Q: What are the target and the starting design?

A: The target is a DivIVA domain-containing protein from Saccharothrix, possibly just one domain of it. The structures and outcomes described here are computed predictions, unverified by experiment.

Target: MSFTSHAGKVRDPTLPHAHRVSALKSCVQLYHPLGFQETLEFLRTTAGRFERDENALLAALEVLEQSRAAWQAAVAEYAERRRAEKRAGSRVPREPNPYRPTRWYG

Starting binder: SPAKIIIIILAKATINQLRKALKRNAGNKKKKKEIRKLATRILPKLTKAIRKIERKEREEKQQ

In silico complex, binder last:
């Protein structure tokens, strides 16, 4: 299930609040720029107690979405630069995704 | 470096979100303290990641 599908559940007022909170945690499983627990704590601190408060829940999702949008834009720019450089015959080293822990620093 | 650009963009977005949270809670000393404590824990990790990438880039250029 995709991030946007889970985000739709977070926004669905027909679902029990606990199910909407679980959907937010599923969004964090798919995008956790600080790691899973630290990202959740960041959301609790900046947006509020989303486990109990609907406004805090929606605000937490917006915080997470803004971060994800910035990340996606940066990744897309890199991918486009790589394609343009390949068309011109240049070689550009592939770099790891900085949001994912690498098992090896070379 | 693309990895450096990605981390810087995320660091800037994170700092902006912390700044907005402090502004929203300007009248709440307890919440401001919580936000500052979070910032103290998080921002050095982002700075360390950026410096590590910069160090690798310098080493690669000098080889």
């Amino acid at each position: 299930m995709s991030f946007t599908s889970h985000a739709g559940k977070v926004r669905d007022p027909t679902l029990p609040h606990a199910h909407r909170v679980s959907a937010l945690k599923s969004c964090v499983q798919l995008y956790h720029p600080l790691g899973f627990q630290e990202t959740l704590e960041f959301l609790r601190t900046t947006a509020g107690r989303f486990e109990r408060d609907e406004n805090a829940l929606l605000a937490a999702l917006e915080v997470l979405e803004q971060s994800r949008a910035a990340w996606q834009a940066a990744v897309a720019e890199y991918a486009e630069r790589r394609r343009a450089e390949k068309r011109a015959g240049s070689r550009v080293p592939r770099e790891p995704n900085p949001y994912r822990p690498t098992r090896w620093y070379g | 470096s693309p990895a450096k650009i990605i981390i810087i963009i995320l660091a800037k977005a994170t700092i902006n979100q912390l700044r907005k949270a402090l502004k929203r809670n300007a009248g709440n000393k307890k919440k401001k303290k919580e936000i500052r404590k979070l910032a103290t824990r998080i921002l050095p990790k982002l700075t360390k990641a950026i410096r590590k990438i910069e160090r690798k880039e310098r080493e690669e250029k000098q080889q």

Q: How does the binder sit?

A: It has two helices. The first runs from the target's Y78 and P98, past A74 and A70, to F42 and T46. The second lies against the target's L34, E38, F42 and T45. Each mutant is compared with the parent sequence, meaning the best design so far.

Q: What does R41→E do in the binder?

A: It is predicted to impair binding. R41 forms a salt bridge with the target's E38, which an acid would probably repel. The mutant has no reliable placement on the target, so its contacts are unknown.

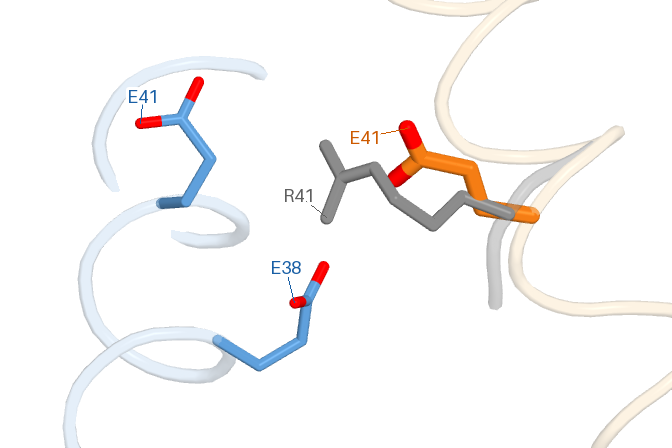
R41→E overlaid on the parent's pose near target E38 and E41, with the old side chain gray, the new one orange and target residues blue. These views use one predicted model apiece and draw its polar contacts as dashes; a bond that most other predictions lack is treated as absent in the text.

Q: And Q17→D?

A: The modelled interaction gets weaker, and the pose is uncertain. Q17 rests on the target's F42 and hydrogen-bonds to its V63 backbone. Aspartate is shorter and cannot normally donate a hydrogen bond, which may explain the loss.

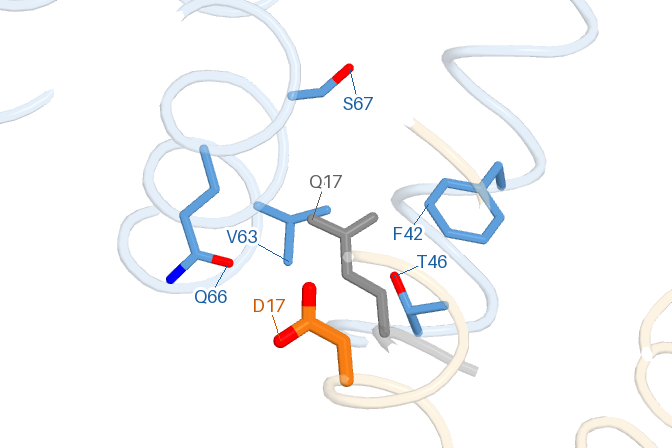
Q17→D near target F42, V63 and Q66.

Q: What about P2→W, R24→Q, K31→T and I35→E together?

A: This mutant is predicted to bind more weakly. In the parent, P2 meets the target's Y78 and I35 grazes its T45, while R24 and K31 hydrogen-bond to the target backbone at T46 and T45, respectively. Shorter side chains might not reach that backbone, but no clear pose emerges to check.

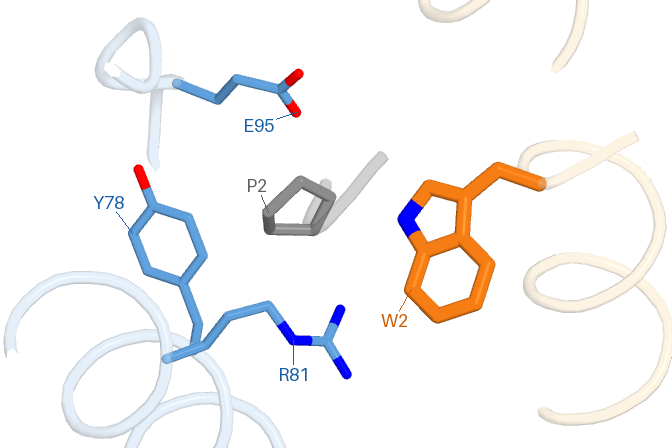
P2→W overlaid on the parent's pose near target Y78, R81 and E95.

Q: How does Q17→R fare?

A: It is predicted to be harmful, with no dependable pose. Arginine can donate hydrogen bonds, so that ability alone seems insufficient. Glutamine's size and neutrality may suit the space by the target's F42 and V63 better than either charged replacement.

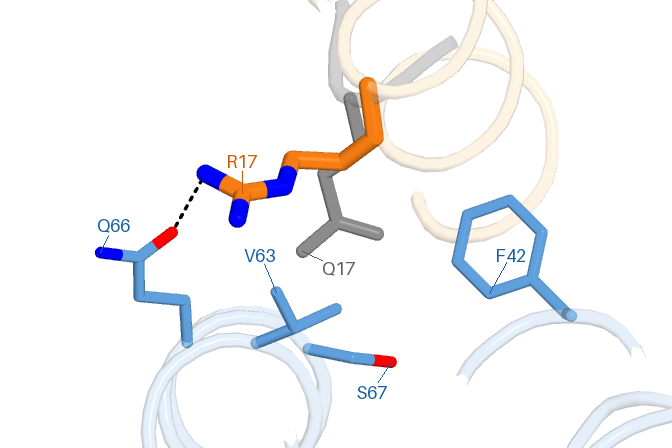
Q17→R near target F42, V63 and S67.

Q: And P2→K, A3→M, K31→R and L38→V?

A: They are predicted to weaken binding. The parent's P2, A3 and K31 lie by the target's Y78, P98 and T45. Its L38 covers target F42 and T45, which the smaller valine might do less well, though the placement is unresolved and any of the four could be responsible.

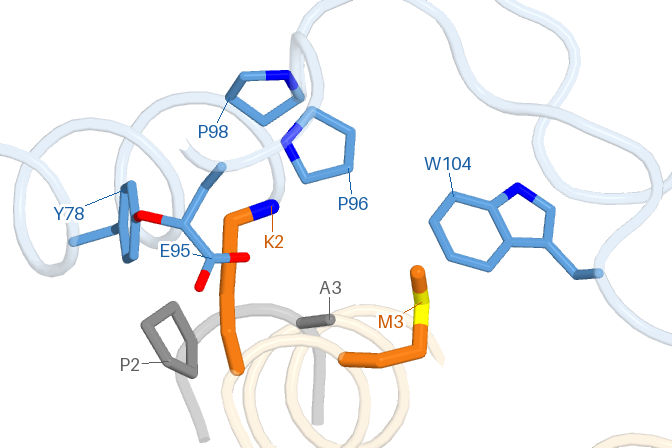
P2→K and A3→M near target Y78, E95 and P98.

Q: What happens with I6→R?

A: Predicted binding weakens, and the binder finds no settled position. I6 lies against the target's P98 and Y99, whose rings plausibly prefer a hydrocarbon neighbour to a charge.

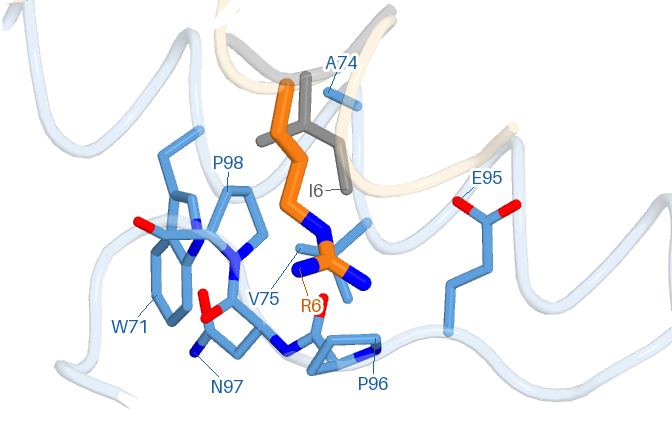
I6→R overlaid on the parent's pose near target A74, V75 and P98.

Q: And P2→F?

A: It is predicted to impair binding. Phenylalanine could in principle stack on the target's Y78, where proline sits, but no trustworthy pose results. The contacts leave this loss unexplained.

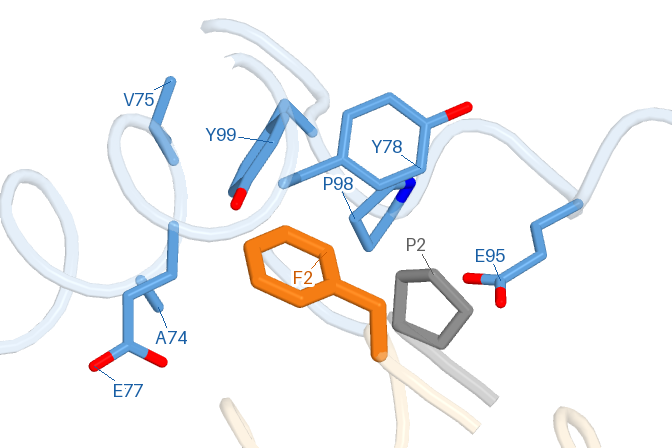
P2→F near target Y78, E95 and P98.

Q: What about R41→Y?

A: The modelled interaction gets weaker, with the placement in doubt. Tyrosine can hydrogen-bond but lacks the positive charge that pairs with the target's E38.

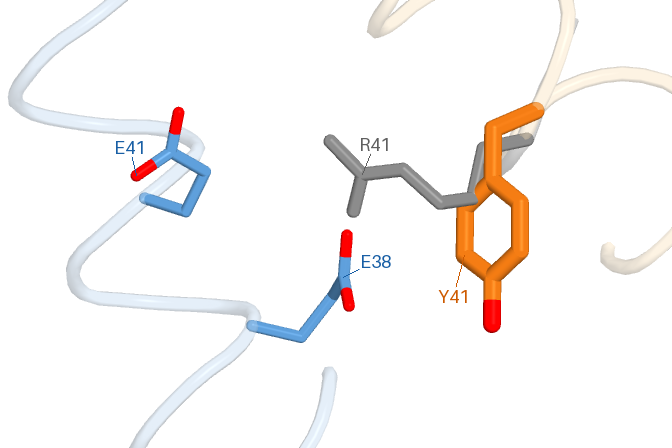
R41→Y overlaid on the parent's pose near target E38 and E41.

Q: How do P2→F, A3→R, I6→M and L10→F fare?

A: The mutant is predicted to bind more weakly and has no convincing pose. These positions face the target's Y78, P98 and Y99 and, loosely for L10, its Y31, S67 and W71. Crowding is possible, but P2→F is already unfavorable alone, so the others cannot be judged.

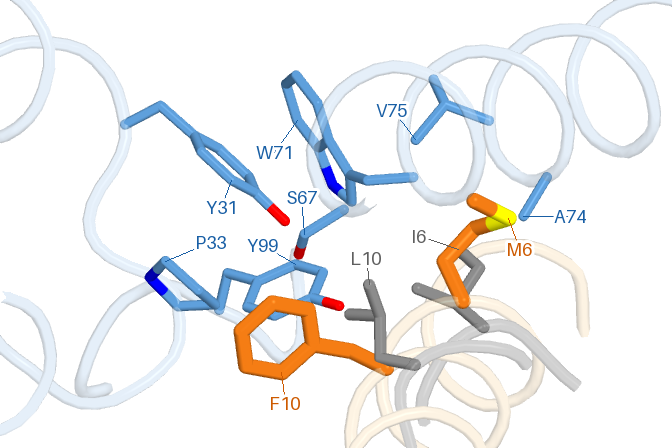
L10→F and I6→M overlaid on the parent's pose near target Y31, W71 and Y99.

Q: And R41→L?

A: It is predicted to be harmful, again without a reliable pose. Acidic, aromatic and aliphatic replacements all fare worse, suggesting that the salt bridge to the target's E38 matters.

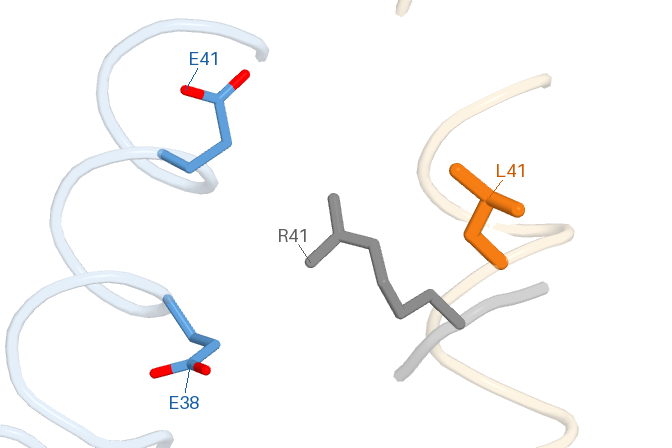
R41→L near target E38 and E41.

Q: What do L10→V, A13→V, T14→I and E60→R do?

A: They are predicted to improve binding greatly, and this mutant becomes the parent sequence. Where L10 made only glancing contact, V10 nestles against the target's W71 and W104. V13 reaches target Q66 and S67, whereas alanine had no lasting contact. I14 keeps threonine's contact with target F42 and adds P33 and L34. Position 60 stays off the interface. Elsewhere, binder I35 settles onto target T45, and I9 leaves target A74. Better nonpolar packing is the likely reason, though no mutation can be credited individually.

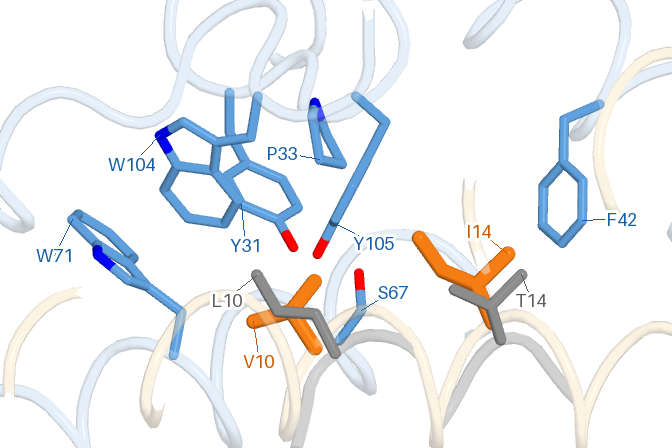
L10→V and T14→I near target P33, F42, W71 and W104.

Q: What about P2→Q?

A: It is predicted to be harmless, with about the same result, and the parent stays. Glutamine keeps the contact with target Y78, loses one with E95 and hydrogen-bonds to R81, perhaps an even trade.

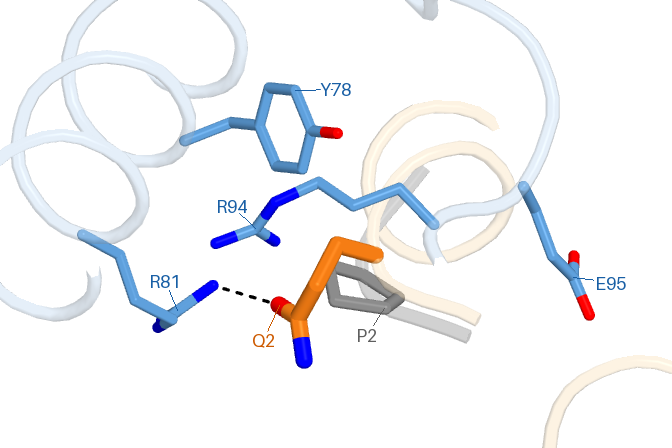
P2→Q near target Y78, R81 and E95.

Q: And V10→I, A21→K, I35→L and L38→M?

A: The modelled interaction gets much weaker, and no firm pose remains. In the parent, V10 fits against the target's tryptophans, A21 against its T46, I35 against T45, and L38 against F42 and T45. Added bulk or altered branching could spoil these fits, but the cause is not isolated.

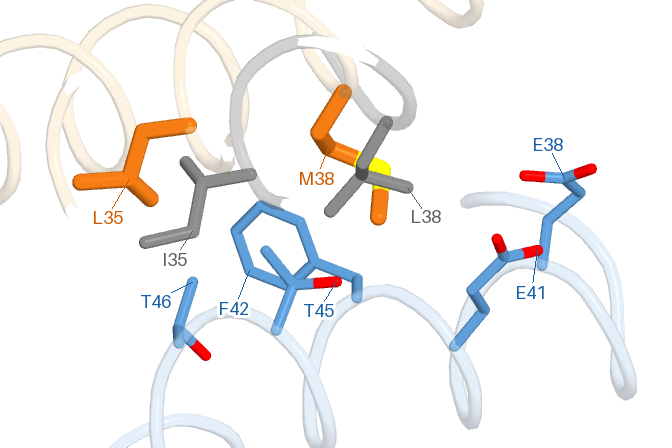
L38→M and I35→L near target F42, T45 and T46.

Q: How does I6→R fare in this parent?

A: It is predicted to weaken binding here too. I6 touches the target's A74, V75 and P98. Arginine keeps A74, hydrogen-bonds to its backbone and meets Y78 and Y99, but gives up V75 and P98. Binder K45 also loses target Y105. The new hydrogen bond apparently does not repay the lost packing.

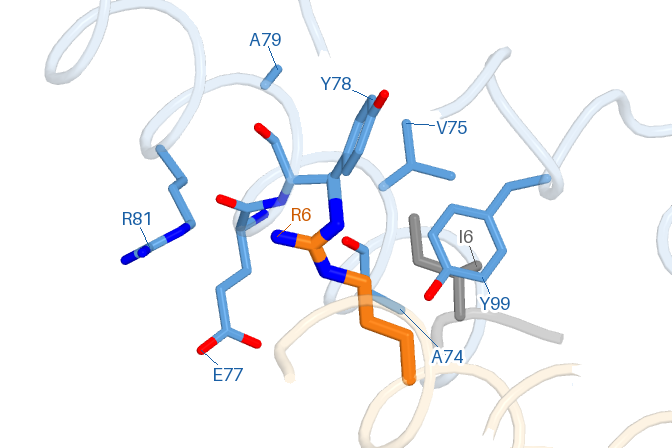
I6→R near target A74, V75, Y78 and Y99.

Q: What about I6→L, I7→Q, L18→A and R41→Q?

A: This mutant is predicted to bind far more weakly, with no credible pose. It reshapes position 6, makes I7 polar beside target W104, trims L18 beside target F42 and removes the charge paired with target E38. Several of these may contribute.

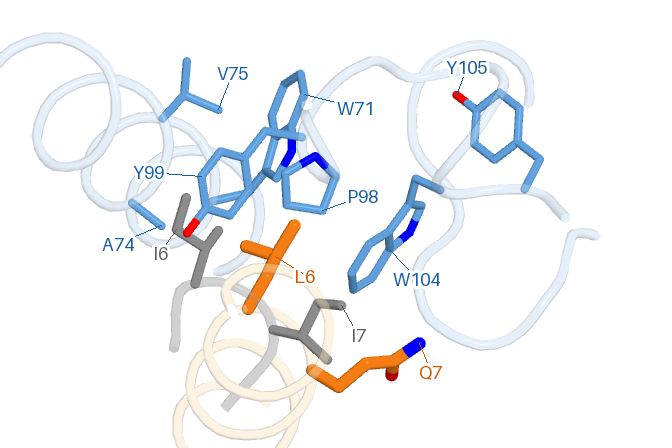
I6→L and I7→Q near target V75, P98 and W104.

Q: And A3→F, I14→T, A21→N and K45→L?

A: They are predicted to impair binding severely. A3 and A21 are small residues against the target's P98 and T46, and K45 lies on its Y105. Restoring threonine at 14 probably sacrifices packing on target P33 and L34, although the pose is too uncertain to confirm this and the other mutations may share the blame.

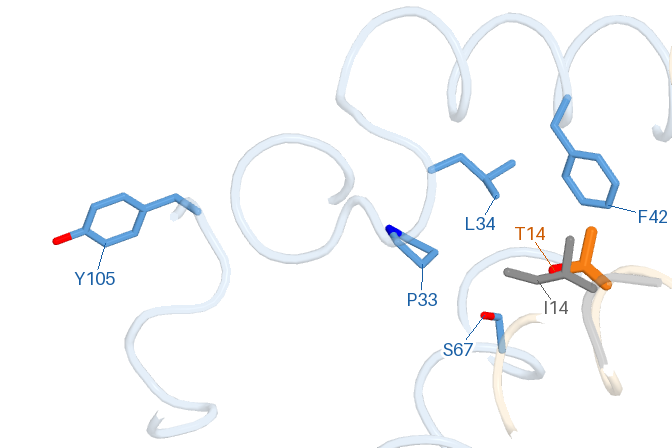
I14→T near target P33, L34 and F42.

Q: What does L46→F do?

A: It is predicted to strengthen binding and is carried forward. Leucine only brushes the target's L34 and Y105, while the larger ring packs against L34, plausibly filling spare room. Binder I9 gains target A70, and binder E34 meets target T45 but also nears the like-charged E41. Binder A21 and I35 lose target T46 and T45, respectively.

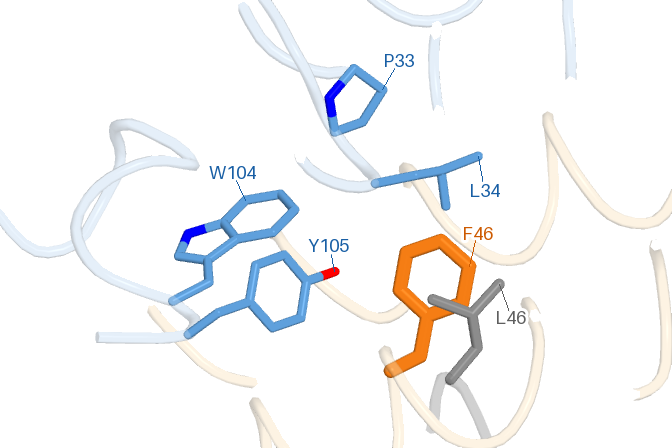
L46→F near target P33, L34 and Y105.

Q: Which design is best overall?

A: The one carrying L10→V, A13→V, T14→I, L46→F and E60→R. It has a confidently modelled interface and is predicted to bind much more tightly than the starting design.

Final binder: SPAKIIIIIVAKVIINQLRKALKRNAGNKKKKKEIRKLATRILPKFTKAIRKIERKERERKQQ

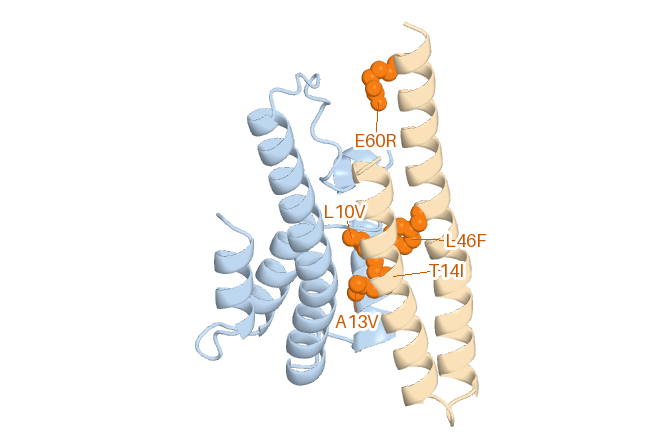
The final complex, with the target pale blue, the binder pale orange and side chains that differ from the start as orange spheres.

Q: What does this target want from a binder?

A: The predictions favor a closely fitted nonpolar face. On the first helix, that means isoleucine at 6 against target A74, V75 and Y99, and, supported as a group, valine at 10 against W71 and W104, valine at 13 against Q66 and S67, and isoleucine at 14 against P33, L34 and F42. Binder L18, L38 and I42 also cover target F42, and an aromatic ring at 46 suits target L34.

Among polar residues, they favor glutamine at 17 for the target's V63 backbone and arginine at 41 for its E38. Position 2 accepts proline or glutamine. They disfavor phenylalanine at 2, arginine at 6, either charge at 17 and losing the positive charge at 41.